The starting design is a helical minibinder of 84 residues, set against an antibiotic biosynthesis monooxygenase from the Terrabacteria group. Its second helix lies along a charged helical face of the target, its third passes an acidic site, and the end of its fourth forms backbone hydrogen bonds with a target strand. All structures and binding effects described here come from prediction, not experiment.

Target sequence: MGYVLAVEWTAKAGQGDRIAEIQREFAPLARQEPGCRKFFVSRSGDDPDVFFLYEEYDDEAAFDAHLETPHFDRLIRGAALDLLAGSQKAIYEPLD

Starting design: SIYSEKDLKKLFEELLKEFEKEAKEKGLERALKSILKNIPASFRVFKRKVDEVAEESAGKKKLSFEETGKIAFEKYVDLLDNAF

This is the structural model for those sequences.
């Protein structure tokens, strides 16, 4: 069926450039994962510290595998989380 | 930070131990797994959250070290639950 996440990240004030840098490295690595269908990161035009992530995986197990990758551990757990002020996520099922 | 590394580590370990007991019931197993996957990184984020909570409460509501740490830990868990 598919497993979709819509995620908003808010960086700590003035940390948006660093988050953008991390995501520029991370996003291509995520897209290479066998179970990842789509991984898009966009920076808000209204607030340079705000980002929107659209992610789609084959299923929830593929999403769990994404969380276990070395690049997730290095770039997200090891770097990005320390730079975030907040986050919101919503889970969706693709209609196709 | 006004808190020692040793005190922060002890408090973090105590809070993590309590969280291990409640995570499944609260539907926070992914957040717990993420903390356990990389303890050093989680502790670094926790330390920064403690400083932030202490700064936010300065001159207002007096919080103990334990209360500050609990709020910081809960904010970190909420971040994990909503970031991915």
């Amino acid at each position: 069926m598919g497993y979709v996440l819509a995620v908003e990240w808010t960086a700590k004030a003035g940390q948006g450039d660093r988050i953008a840098e991390i995501q520029r490295e991370f996003a291509p690595l995520a897209r290479q994962e066998p179970g990842c269908r789509k991984f898009f990161v966009s920076r808000s035009g209204d607030d340079p510290d705000v980002f929107f992530l659209y992610e789609e995986y084959d299923d929830e197990a593929a999403f769990d595998a994404h969380l276990e990758t070395p690049h997730f551990d290095r770039l997200i757990r090891g770097a990005a989380l320390d730079l975030l002020a907040g986050s919101q996520k919503a889970i969706y099922e693709p209609l196709d | 930070s006004i808190y020692s590394e040793k005190d922060l580590k002890k408090l973090f370990e105590e809070l993590l131990k309590e969280f291990e007991k409640e995570a499944k019931e609260k539907g926070l197993e992914r957040a717990l797994k993420s903390i356990l996957k990389n303890i050093p990184a989680s502790f670094r984020v926790f330390k920064r959250k403690v400083d932030e909570v202490a700064e936010e409460s300065a001159g207002k509501k007096k919080l103990s070290f334990e209360e500050t740490g609990k709020i910081a830990f809960e904010k970190y868990v909420d971040l994990l639950d909503n970031a991915f």

Each candidate is compared with the parent sequence, the best design so far. Mutations always refer to the binder.

## Three helices at once

What does Lys37→Gln + Lys49→Asn + Leu79→Arg do? The candidate comes out far behind in the prediction, with no reliable pose. In the parent, Lys37 forms a salt bridge with target Glu68, Lys49 only grazes the target, and Leu79 rests on target Leu84 and Gly86. Losing a charge pair or putting charge on a nonpolar patch could each be costly.

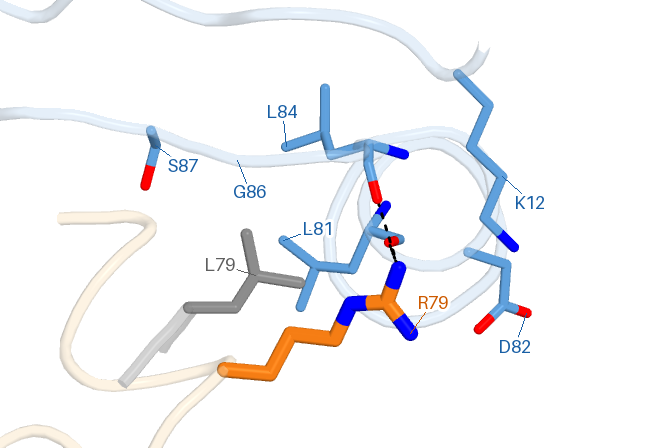
Leu79→Arg near target Leu81, Leu84, Gly86 and Ser87, with the old side chain gray, the new one orange and target residues blue. The close-ups each come from a single predicted structure, whose polar contacts are dashed; the description keeps to bonds found in a majority of the models.

## Positions 52 and 82

How does Glu52→Gly + Asn82→Ile fare? The modelled interaction gets much weaker, and the binder's placement becomes uncertain. Glu52 normally pairs with target Lys12, while Asn82 lies against target Ser87 and Gln88. Glycine removes the charge and may loosen the third helix, and isoleucine may suit those polar neighbours poorly.

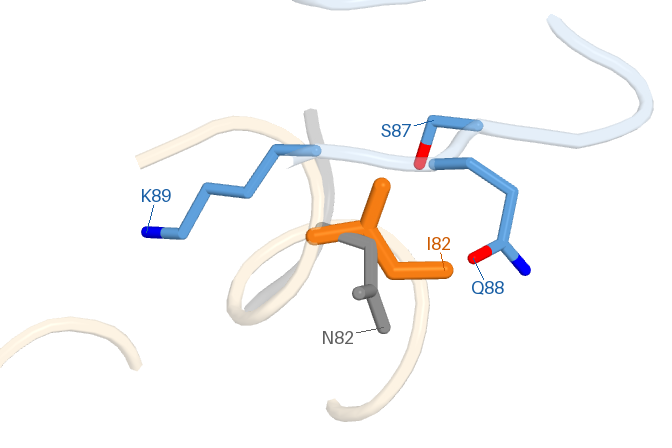
Asn82→Ile, overlaid on the parent's pose, beside target Ser87, Gln88 and Lys89.

## Leucine at the terminus

What happens with Phe84→Leu? It is predicted to impair binding. The terminal phenylalanine nestles among target Leu67, Phe72, Ile76 and Leu81, and its backbone hydrogen-bonds to target Lys89. Leucine retains only the Phe72 contact, so it seems too small to fill this hydrophobic pocket.

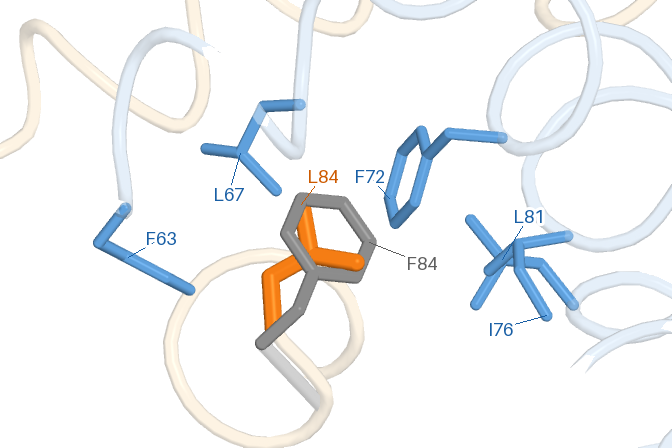
Phe84→Leu among target Phe63, Leu67, Phe72, Ile76 and Leu81.

## A ring at position 79

And Leu79→Tyr? This falls far behind in the prediction, which finds no dependable pose. Leu79 sits on target Leu84 and Gly86 while its backbone bonds to target Ser87. A long, rigid ring may not fit so close to the strand.

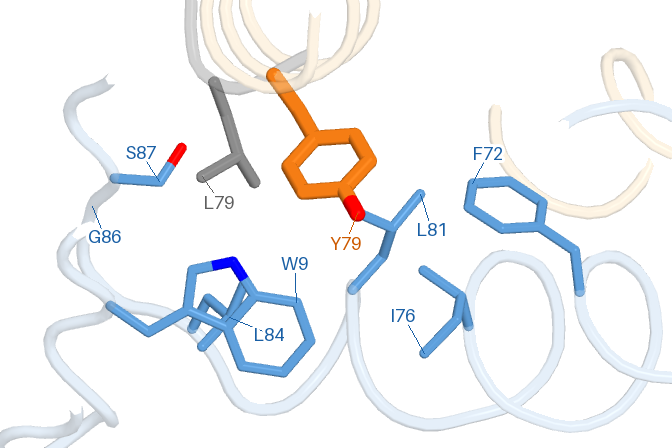
Leu79→Tyr near target Trp9, Leu81, Leu84, Gly86 and Ser87.

## Polar side chains

What comes of Lys33→Arg + Ser34→Ala + Arg48→Asn? The modelled interaction gets weaker. Position 33 switches its salt bridge from target Glu68 to Asp64, Ala34 loses serine's hydrogen bond to target Arg77, and Asn48 gives up the bridge to target Asp82. Binder Arg44 picks up Asp82, but this and some new packing apparently do not make up the loss.

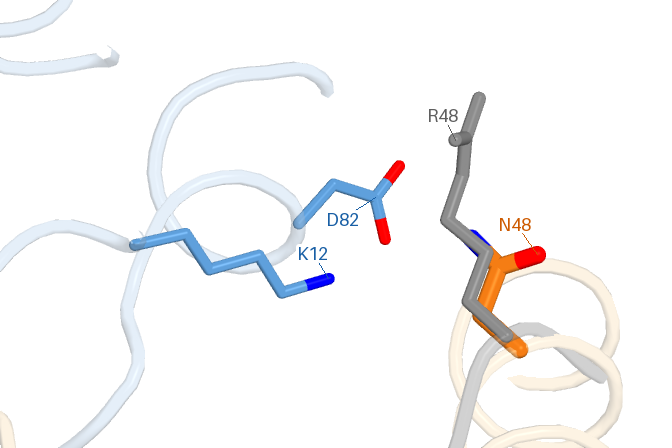
Arg48→Asn beside target Lys12 and Asp82.

## An amide at the terminus

What about Phe84→Asn? Predicted binding suffers badly, and no pose can be trusted. A small polar amide replaces the ring that lies against target Leu67 and Phe72, and these nonpolar side chains probably offer it little in return for shedding water.

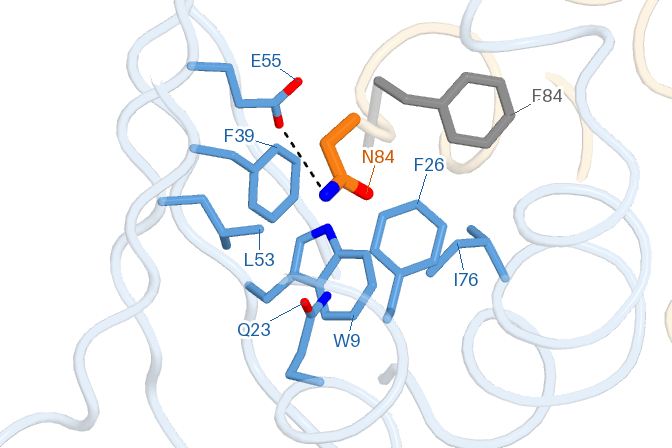
Phe84→Asn with target Trp9, Gln23, Phe26, Phe39, Leu53 and Glu55.

## Positions 37 and 83

Where does Lys37→Arg + Ala83→Val land? It comes out far behind in the prediction, without a settled pose. Arginine preserves the charge that pairs with target Glu68, though in a different shape. Valine adds branching where the Ala83 backbone bonds to target Trp9 and Ser87. Crowding there is plausible, but neither mutation is tested alone.

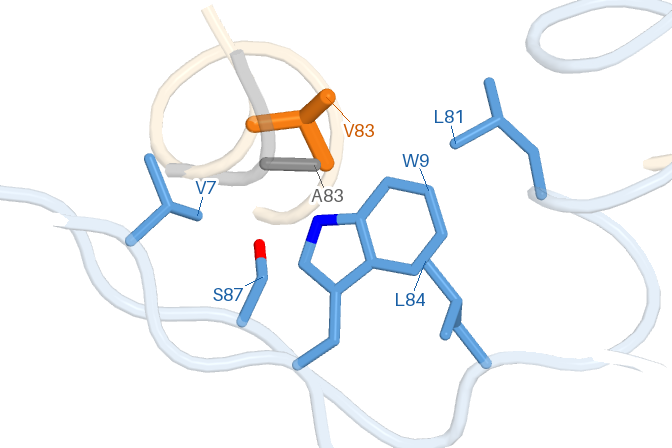
Ala83→Val near target Val7, Trp9, Leu84 and Ser87.

## Positions 52 and 83

How about Glu52→Tyr + Ala83→Leu? The pair is predicted to impair binding severely, leaving the pose unresolved. Tyrosine cannot reproduce the salt bridge to target Lys12, and leucine enlarges a residue whose backbone is held close to target Trp9. Either could be responsible.

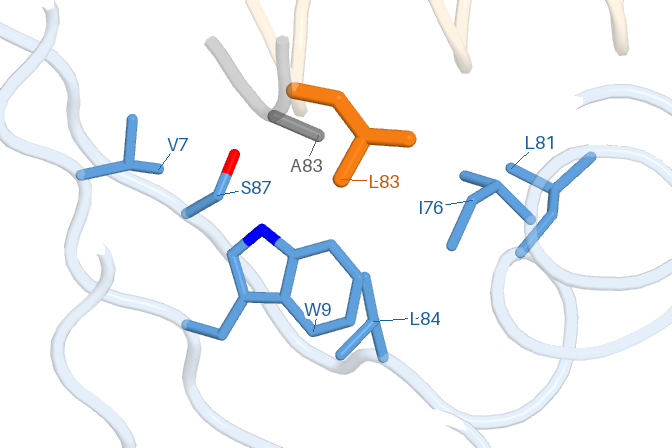
Ala83→Leu near target Val7, Trp9, Ile76 and Ser87.

## A ring at position 80

What does Leu80→Phe change? Predicted binding stays about level, and the parent is retained. Leu80 just brushes target Leu81, whereas phenylalanine reaches target Phe72. Elsewhere, binder Lys37 loses its bridge to target Glu68 and binder Arg30 nears the like charge of target Lys89, so gains and losses may cancel.

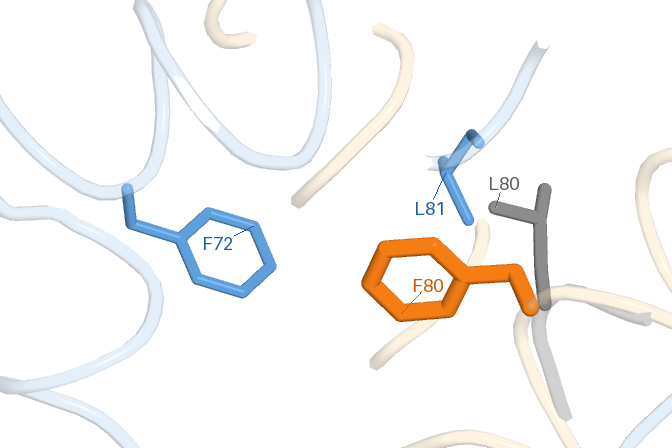
Leu80→Phe beside target Phe72 and Leu81.

## Position 41 and the tail

What follows from Ala41→Thr + Ala83→Leu + Phe84→Lys? The modelled interaction gets far weaker, with no convincing pose. Ala41 hardly meets target Arg77 and Gly78, so suspicion falls more on the tail, where leucine adds bulk by target Trp9 and lysine puts a charge in place of the pocket-filling ring.

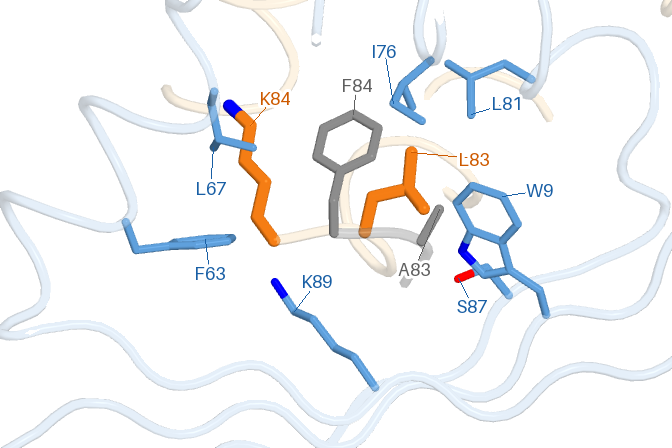
Phe84→Lys + Ala83→Leu near target Trp9, Phe63, Leu67, Ile76 and Lys89.

## Positions 31 and 78

What is the effect of Ala31→Val + Asp78→Glu? The candidate comes out ahead in the prediction and becomes the parent sequence. Neither position holds a steady target contact before or after. Nearby, binder Arg30 gains packing on target Leu67, Asn38 on target Asp73 and Leu80 on target Leu81, while Phe84 slips from target Ile76 and Leu81. The effect looks indirect, perhaps through fuller internal packing or glutamate's greater preference for helices.

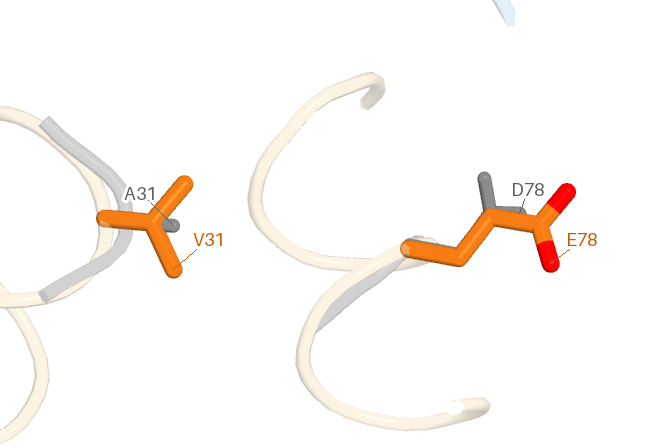
Asp78→Glu + Ala31→Val, with no target residue near enough to draw.

## Positions 45, 58 and 75

How does Val45→Ile + Ala58→Lys + Lys75→Arg perform? It is predicted to improve binding, and all three mutations carry forward. Val45 packs against target Asp82, and the longer isoleucine also reaches target Leu81. That nonpolar contact is a likely contributor, though positions 58 and 75, both away from the target, could help indirectly.

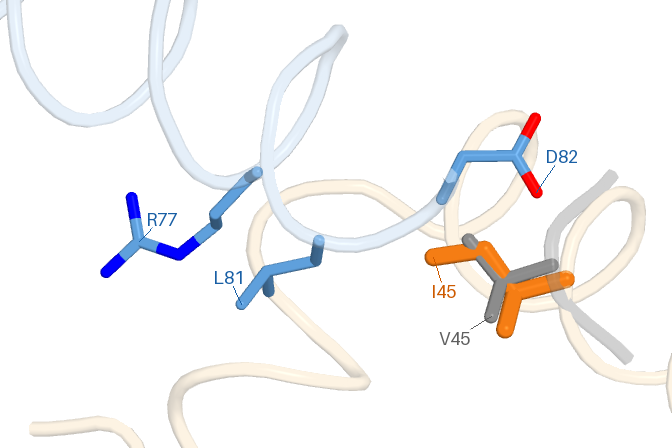
Val45→Ile near target Arg77, Leu81 and Asp82.

## Tryptophan at the terminus

What does Phe84→Trp bring? The modelled interaction gets much weaker. Tryptophan keeps target Leu67 and Phe72 and adds Phe63, Ile76 and Leu81, but the backbone hydrogen bond to target Lys89 disappears. The larger ring may fit only by pulling the terminus out of place, so broader contact need not mean a better fit.

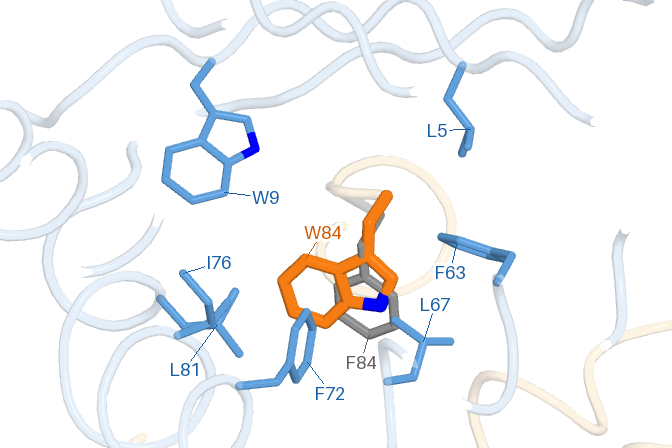
Phe84→Trp among target Phe63, Leu67, Phe72, Ile76 and Leu81.

## Methionine at position 30

And Arg30→Met? The prediction puts it far behind and yields no reliable pose. Arg30 forms salt bridges with target Glu60 and Asp64 while lying against target Phe63 and Leu67. Methionine could imitate the nonpolar stem but not the charged tip, which suggests the charge pairing matters.

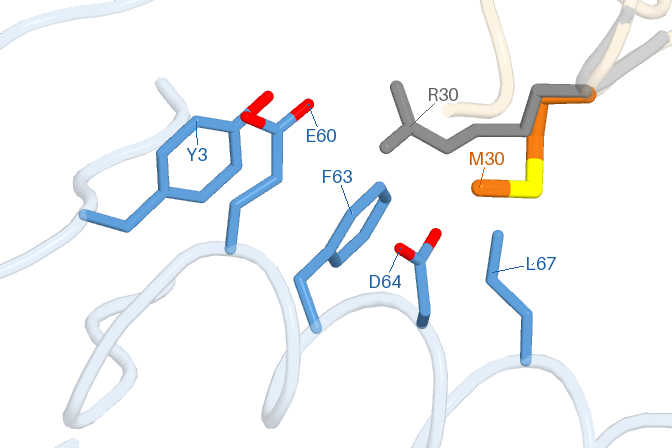
Arg30→Met, overlaid on the parent's pose, near target Glu60, Phe63, Asp64 and Leu67.

## Positions 38, 49 and 79

What results from Asn38→Trp + Lys49→Arg + Leu79→Ile? Binding is predicted to drop sharply, and the pose is uncertain. The loop residue Asn38 hydrogen-bonds to target Asp73, which bulky tryptophan may be unable to do. Lys49 is peripheral, but isoleucine moves the branch point of a side chain seated on target Leu84 and Gly86. Their separate effects are unknown.

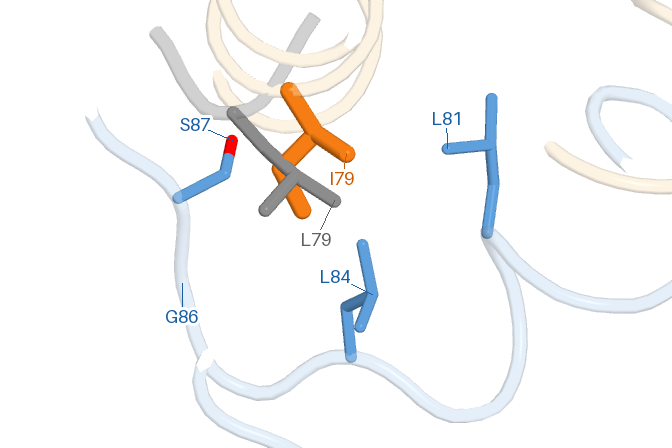
Leu79→Ile near target Leu81, Leu84, Gly86 and Ser87.

## Positions 37, 78 and 84

Where does Lys37→Arg + Glu78→Arg + Phe84→His stand? It trails far behind in the prediction, again lacking a dependable pose. The mutations reshape the partner of target Glu68, reverse a charge that skims target Ser87, and offer the pocket a polar ring. The last fits the earlier pattern at position 84, although it is not isolated here.

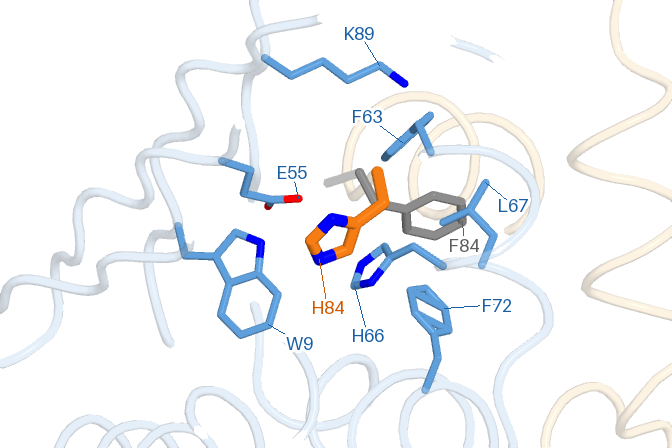
Phe84→His near target Trp9, Phe63, His66, Leu67 and Phe72.

## Positions 30, 38 and 48

What happens with Arg30→His + Asn38→Tyr + Arg48→Lys? The modelled interaction weakens greatly. His30 holds none of arginine's contacts, including the bridges to target Glu60 and Asp64. Tyr38 lies on target Arg77 and Gly78 but loses the hydrogen bond to target Asp73. Lys48 preserves the bridge to target Asp82, making the other two the likelier causes.

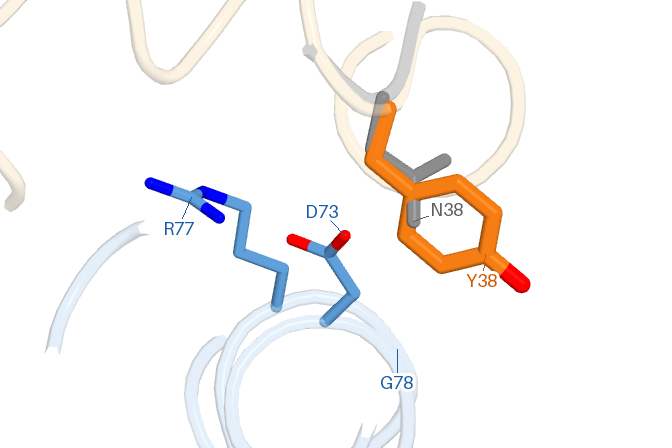
Asn38→Tyr beside target Asp73, Arg77 and Gly78.

## A hydroxyl at position 76

What does Tyr76→Phe do? It comes out ahead in the prediction and joins the parent sequence. Neither ring steadily touches the target, so contacts do not explain the gain. Removing the hydroxyl may suit the binder's own packing around the fourth helix.

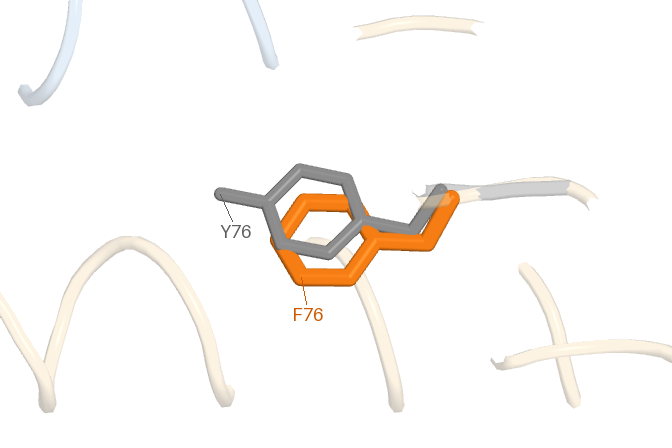
Tyr76→Phe, with no target residue within drawing range.

## Tryptophan at position 34

How does Ser34→Trp fare? It is predicted to impair binding heavily. Serine hydrogen-bonds to target Arg77, while tryptophan packs on target Leu67 and Arg77 and bonds to the latter through backbone. Meanwhile, binder Lys37, Ile45 and Leu80 lose packing on target Arg77, Asp82 and Leu81, respectively. The large ring may shift the binder on its seat.

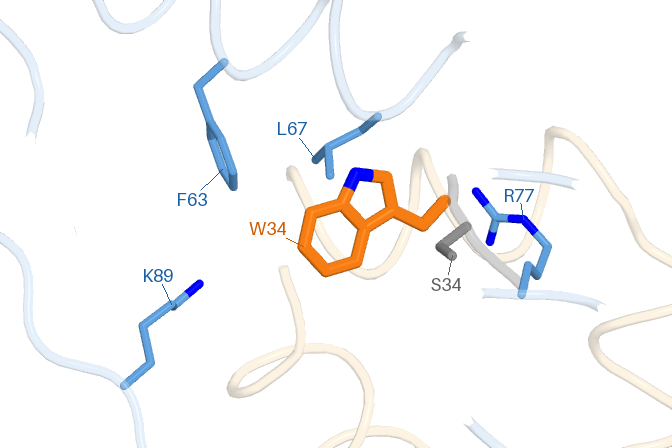
Ser34→Trp near target Phe63, Leu67, Arg77 and Lys89.

## The resulting design

The best design carries Ala31→Val + Val45→Ile + Ala58→Lys + Lys75→Arg + Tyr76→Phe + Asp78→Glu. It comes out far ahead of the start in the prediction, with a confidently modelled interface.

Final sequence: SIYSEKDLKKLFEELLKEFEKEAKEKGLERVLKSILKNIPASFRIFKRKVDEVAEESKGKKKLSFEETGKIAFERFVELLDNAF

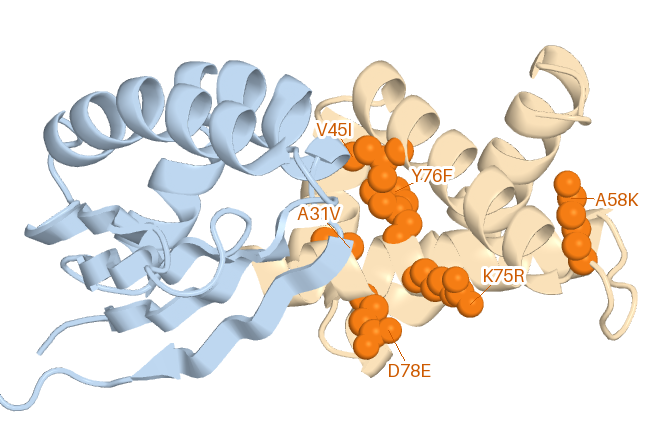
The whole final complex, with the target pale blue, the binder pale orange and side chains that differ from the start as orange spheres.

## What the target wants

The predictions favor phenylalanine at binder position 84, against target Leu67 and Phe72, with its backbone bonded to target Lys89. Smaller, larger and polar replacements all do worse. Binder Leu79, Asp81 and Ala83 add backbone bonds to target Ser87, Lys89 and Trp9. Leucine is preferred at 79, and a small residue looks safest at 83, although larger ones appear only in combinations.

On the helical face, the predictions favor binder Arg30 for target Glu60 and Asp64, with Lys33 and Lys37 retained opposite target Glu68. Small polar side chains suit positions 34 and 38, bonding to target Arg77 and Asp73. Positive residues at binder positions 44 and 48 meet target Asp82, and Ile45 reaches target Leu81.

The changes to avoid are removing those charges and forcing large rings into positions 34, 79 or 84. The predicted gains come from modest substitutions, mostly outside the interface, that leave these anchors in place.